The starting design was a helical minibinder of 93 residues, set against a methyltransferase from Eubacteriales, of which the sequence shown may be one domain. All structures and binding outcomes here were computed rather than measured.

Target sequence: MIMSDKIEIKLYVPTIDAKYDVLIPKNKRIYVVIDLLVRAINEFSGGYYKPKDLPNLYDKNSAKQIDYNLKVMESTIKNGTELILL

Starting design: DNEEEIERLTKQLKNLIDGYAEDYYSEDKEEDELQLMAKVIKKIARELREAMKEAGYSEEEQEEAVKEALKIVEKKNPEPIKDLKKRLEKLKQ

From binder helix 2, L36, M37, V40 and I44 covered a target patch around Y31 and Y68. Binder E33 and R46 formed flanking salt bridges with target K28 and D53, respectively. From helix 1, N15 and L16 met target N69, while E22 and D23 paired with target R29.

Each round applied replacements to the parent sequence, the best design so far, and only those from an improved variant were carried forward.

## Round 1: N15F and E33M

Binder N15 made a backbone hydrogen bond with target N69, while E33 paired with target K28 and touched V32. Owing to N15F and E33M, the predicted complex weakened, and both were dropped. No reliable pose emerged. Losing polar contacts may have been responsible, but neither replacement could be singled out.

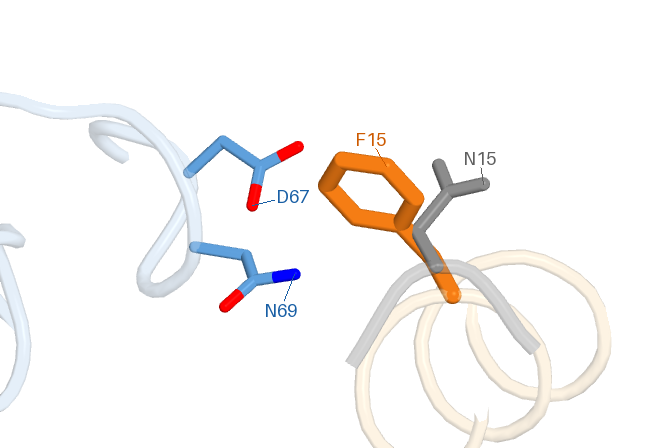
N15F near target D67 and N69, with the old side chain gray, the new one orange and target residues blue. Here and below, any dashes link polar atoms that lie close in one sampled model; the text counts only contacts that most of the models share.

## Round 2: D32E and M37Q

In helix 2, D32 had no lasting target contact, and M37 rested against target Y31. Together, D32E and M37Q improved predicted binding and entered the parent sequence. Q37 kept the packing and added a hydrogen bond to target Y31. The longer E32 formed a salt bridge with target R39, although it also approached the target's like-charged D35. The new bonds probably outweighed that repulsion.

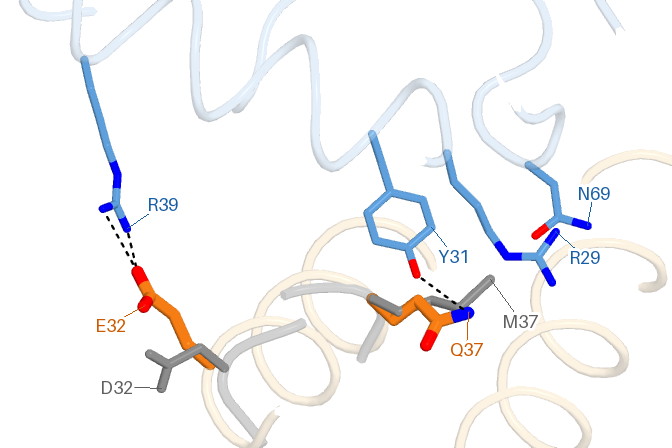
M37Q and D32E with target R29, Y31, R39 and N69.

## Round 3: E33D and I44R

Binder E33 contacted target K28 and V32, and I44 lay against target Y68. The predictions made E33D with I44R a losing pair, which was discarded. D33 kept the salt bridge but no longer reached target V32, R44 only grazed target Y68, and binder R46 lost its bridge to target D53. Poorer packing at both positions may have contributed.

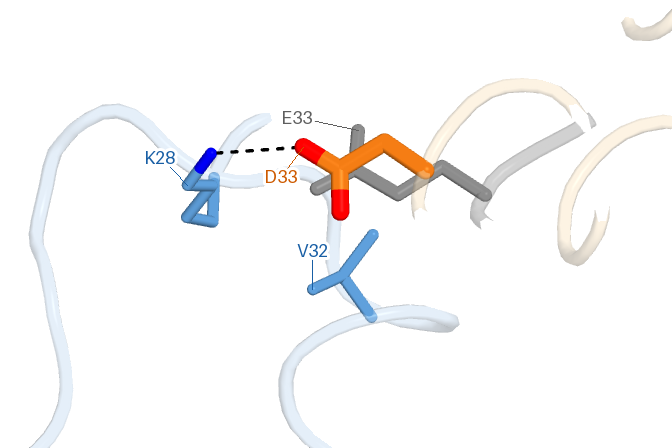
E33D with target K28 and V32.

## Round 4: L36W and Q37W

Binder L36 touched target Y31 and D35, while Q37 packed against and hydrogen-bonded to the same tyrosine. The L36W and Q37W variant was expected to be far less able to bind, and was not kept. It could not be placed with confidence; two adjacent tryptophans were probably too bulky to fit against the target helix.

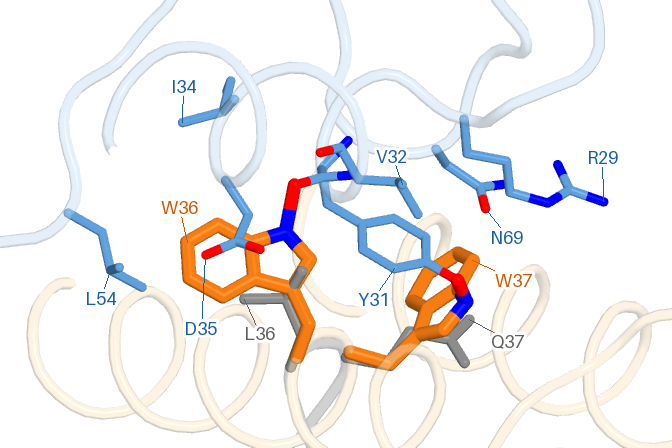
L36W and Q37W amid target residues including Y31, V32 and D35.

## Round 5: E22M and I44L

Binder E22 formed a salt bridge with target R29, and I44 touched target Y68. Applied to the parent sequence, E22M and I44L disfavored modelled binding and were set aside. L44 still met target Y68, and binder L16 and K43 gained packing on target Y31 and L54, respectively. The uncharged M22 found no steady partner, making the lost salt bridge a plausible cost.

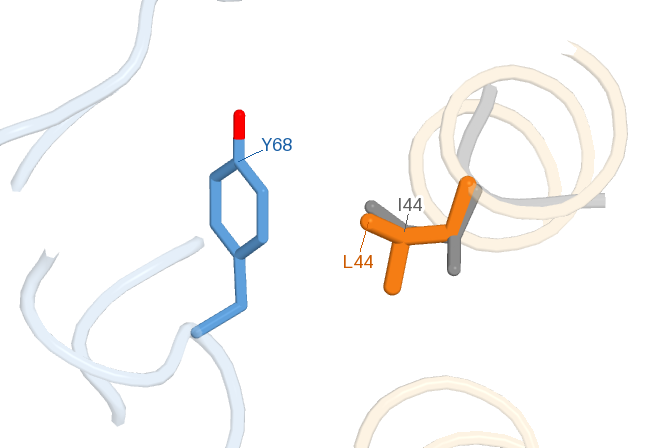
I44L with target Y68.

## Round 6: Q12K and K29Y

Q12 in helix 1 brushed target Q65, D67 and Y68, while K29, in a binder loop, hydrogen-bonded to target Y31. Compared with the parent sequence, Q12K and K29Y produced far looser predicted binding and were rejected. Without a dependable pose, the contacts offered no explanation.

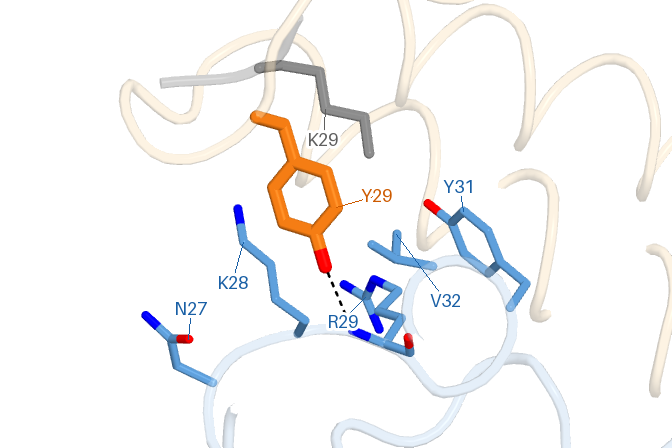
K29Y with target N27, K28, R29, Y31 and V32.

## Round 7: L16F and L36Y

Binder L16 rested on target N69, and L36 on target Y31 and D35. Owing to L16F and L36Y, the modelled complex weakened greatly, so both leucines stayed.

The rings reached further, F16 to target Y31 and Y68, and Y36 to target V32, but the binder shifted. Despite new hydrogen bonds elsewhere, V40 left target Y68 and R46 separated from target D53. The added bulk seemingly unseated helix 2.

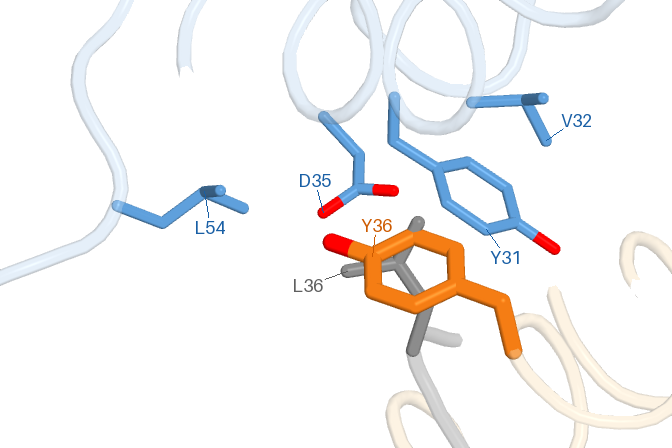
L36Y with target Y31, V32, D35 and L54.

## Round 8: N15E and K43H

Binder N15 had its backbone hydrogen bond with target N69, and K43 hydrogen-bonded to target N56 and Y68. N15E with K43H lost heavily in predicted binding and was discarded. No trustworthy pose resulted. Histidine may have lacked lysine's reach, or glutamate may have been repelled by target D67.

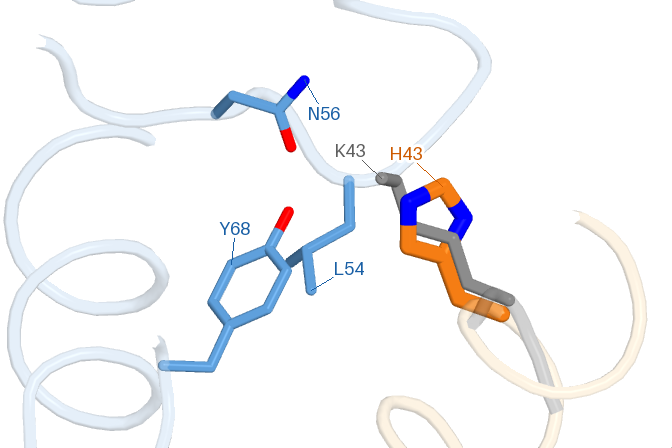
K43H with target L54, N56 and Y68.

## Round 9: L16H and E33D

Binder L16 touched target N69, while E33 engaged target K28 and V32. The L16H and E33D variant was predicted to be much less able to bind, and the parent sequence stood. Its placement was uncertain. E33D had now appeared in two poorer variants, but a polar histidine in place of leucine could also have been at fault.

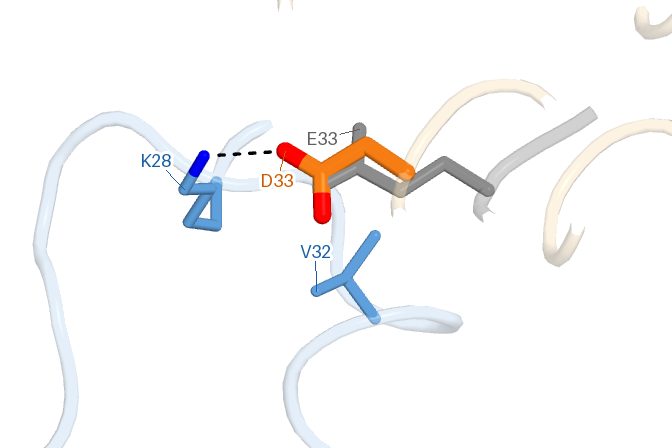
E33D beside target K28 and V32.

## Round 10: L36W and V40I

One helical turn apart, binder L36 and V40 shared target Y31, and also touched target D35 and Y68, respectively. Applied to the parent sequence, L36W and V40I strongly disfavored computed binding and were dropped. No pose was convincing. Every variant with an aromatic residue at position 36 had fared badly, suggesting limited room, although none changed that position alone.

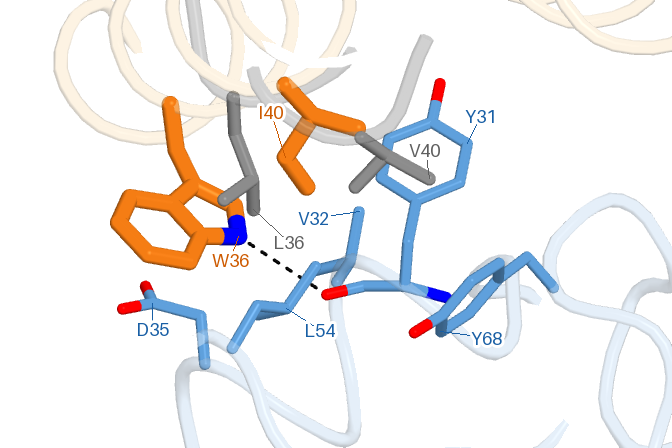
L36W and V40I with target Y31, V32, D35, L54 and Y68.

## Round 11: Q12W and E32D

Binder Q12 skimmed target Q65, D67 and Y68, and E32 paired with target R39 near D35. Relative to the parent sequence, Q12W and E32D gave much looser predicted binding and were not retained. The variant had no reliable pose. Because the starting design had accommodated D32, the bulky tryptophan was a reasonable suspect, perhaps compounded by loss of the salt bridge.

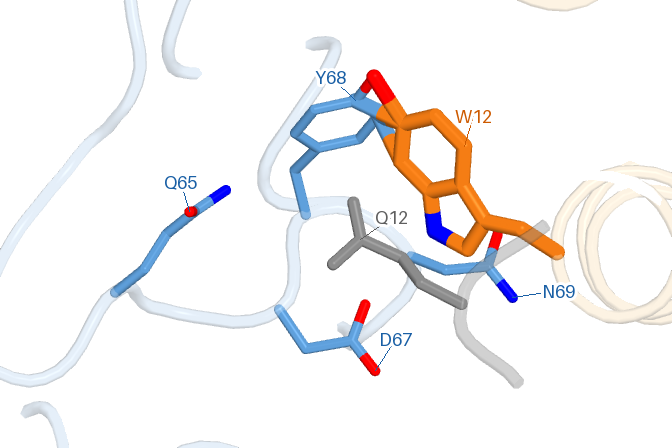
Q12W with target Q65, D67, Y68 and N69.

## Round 12: D1S and E60K

Neither D1, at the binder's amino terminus, nor E60, in helix 3, had a steady target contact. With D1S and E60K, the predicted complex stayed about as stable as before, and the parent sequence was retained. The new residues also lay outside the interface, which probably explained the result. Elsewhere, binder K29 came near the like-charged target R29.

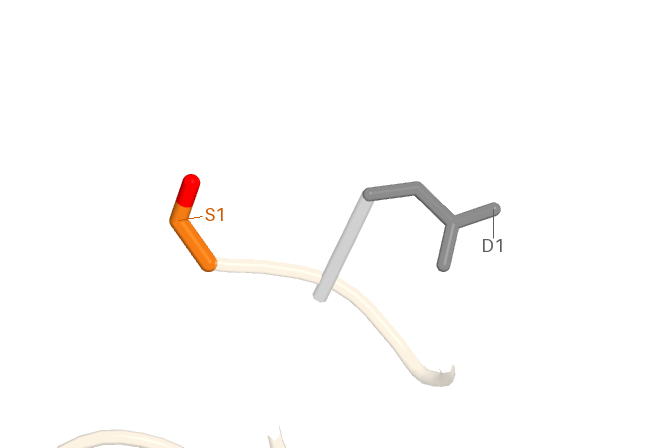
D1S, with the old binder laid onto the new pose and no target residue close enough to draw.

## Round 13: G19T and I44L

G19 in helix 1 scarcely reached target R29 and N69, while I44 packed against target Y68. G19T and I44L had little net effect on predicted binding and were not adopted. T19 packed against target R29 and hydrogen-bonded to N69, and L44 preserved the tyrosine contact. Other contacts formed too, but binder E22 and D23 lost their salt bridges to target R29. Gains and losses apparently cancelled.

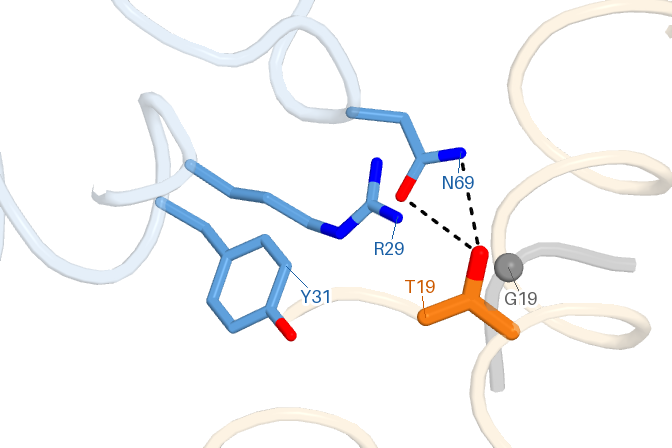
G19T with target R29, Y31 and N69.

## Round 14: K29D and K43R

Binder K29 hydrogen-bonded to target Y31, and K43 to target N56 and Y68. In the predictions, K29D with K43R was a loser by a wide margin, so both lysines remained. No pose could be trusted. Either the loop's charge reversal or arginine's broader tip might have disturbed the fit.

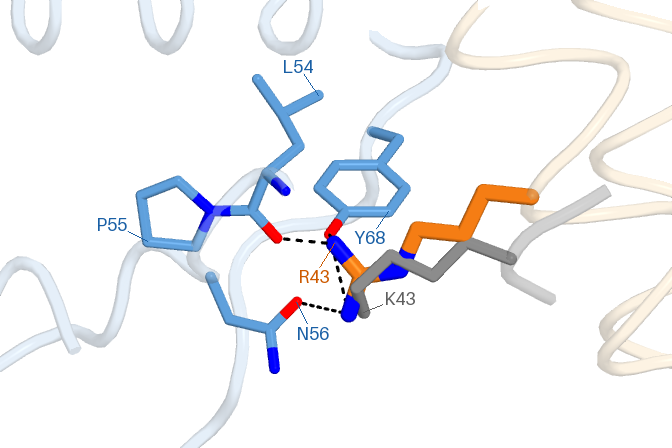
K43R with target L54, P55, N56 and Y68.

## Round 15: Y20A and V40A

Y20 in helix 1 had no persistent target contact, whereas V40 lay against target Y31 and Y68. The Y20A and V40A variant was expected to be better able to bind and became the parent sequence.

A40 still touched both tyrosines. Binder L16 gained packing on target Y31, K43 reached target L54, and Q12 hydrogen-bonded to the backbone of target Y68. A smaller residue at position 40 may have let the helices settle closer, although Y20A could also have helped.

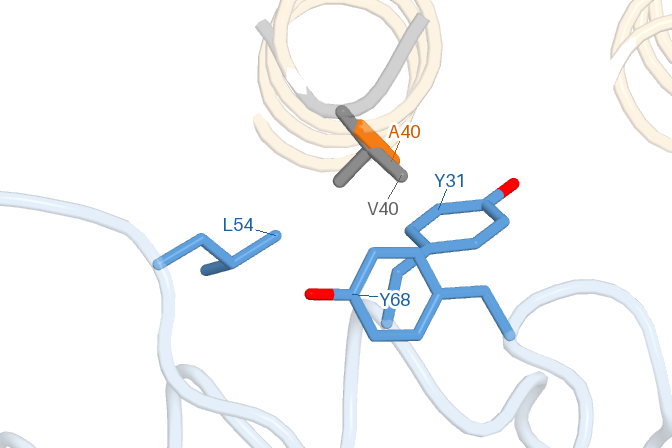
V40A with target Y31, L54 and Y68.

## Round 16: Q12A and K29R

Binder Q12 now touched target D67 and bonded to the Y68 backbone. Binder K29 hydrogen-bonded to target Y31 but sat near the target's positive R29. Compared with the parent sequence, Q12A and K29R produced tighter predicted binding, and both were kept.

A12 only brushed target D67, and binder R29 had no steady target contact. Relief of charge repulsion may have outweighed the lost hydrogen bonds, but the contacts did not clearly explain the gain.

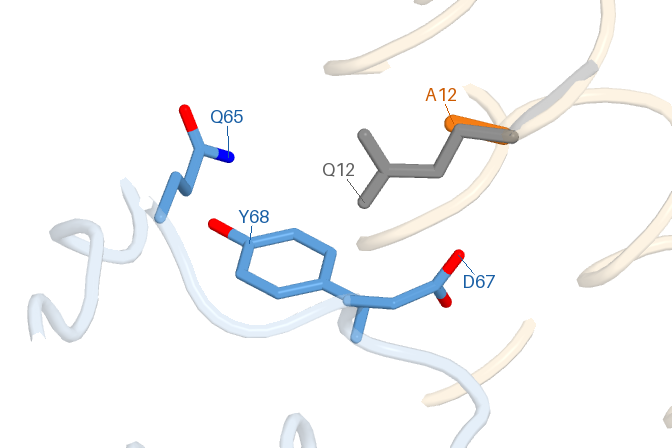
Q12A with target Q65, D67 and Y68.

## Round 17: E47D and A51V

Further along helix 2, neither E47 nor A51 consistently touched the target. Owing to E47D and A51V, the modelled complex strengthened, and both were carried forward. Neither new residue engaged the target, while binder K43 gained packing on target D53 and lost its hydrogen bond to Y68. These contacts left the improvement unexplained.

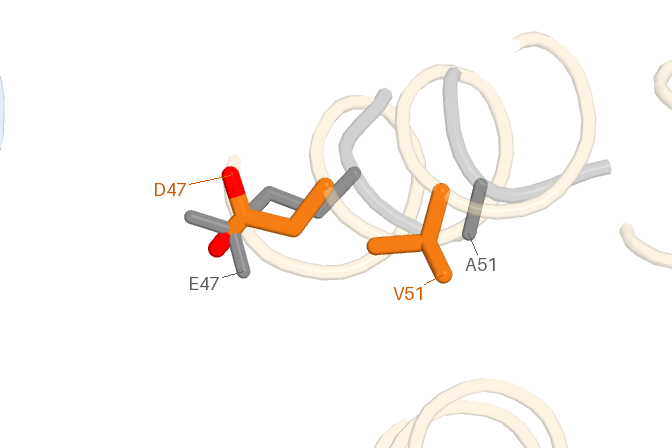
E47D and A51V, with no target residue close enough to draw.

## Round 18: L16G and D83S

Binder L16 by now packed against target Y31, Y68 and N69, while D83 in helix 4 had no steady target partner. L16G and D83S sharply weakened predicted binding and were rejected. G16 kept only a glancing contact with target N69, and S83 made none. Binder N15 and K43 lost hydrogen bonds to target D67 and N56, respectively, and L36 left target V32. Removing the leucine probably opened a cavity, and glycine may also have loosened helix 1.

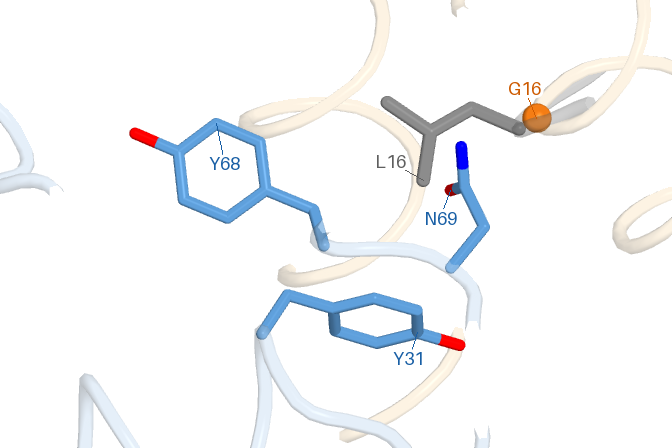
L16G with target Y31, Y68 and N69.

## What the target wanted

The best design came from round 17 and carried Q12A, Y20A, K29R, D32E, M37Q, V40A, E47D and A51V. It was predicted to bind far better than the starting design, with a confidently modelled interface.

Final design: DNEEEIERLTKALKNLIDGAAEDYYSEDREEEELQLQAKAIKKIARDLREVMKEAGYSEEEQEEAVKEALKIVEKKNPEPIKDLKKRLEKLKQ

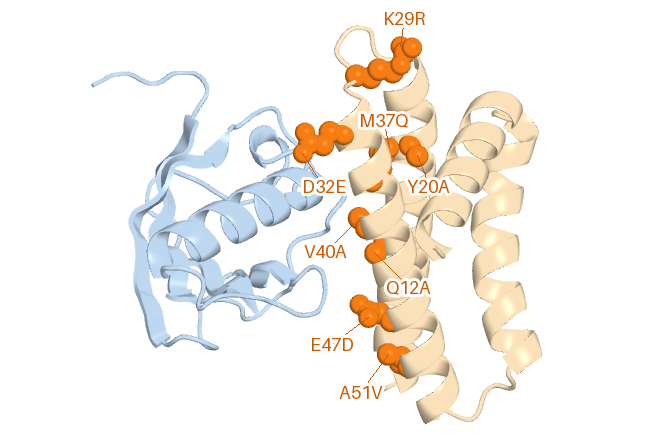
The final complex, with the target pale blue, the binder pale orange and side chains that differ from the start as orange spheres.

The predictions favored a close, uncrowded fit over target Y31 and Y68. The binder supplied leucines at 16 and 36, a small residue at 40, an aliphatic residue at 44, and a glutamine at 37 that both packed and hydrogen-bonded.

Around this patch, they favored complementary polar groups: acids at binder 22 and 23 for target R29, glutamates at 32 and 33 for target R39 and K28, and arginine at 46 for target D53. Asparagine at 15 suited target D67 and N69, and lysine at 43 suited target D53 and N56.

The predictions disfavored variants with aromatic residues at binder 15, 16, 36 or 37, glycine at 16, lysine or tryptophan at 12, arginine at 44, or replacements of E33 or K43. Because replacements always came in pairs, these preferences for individual positions remained inferences.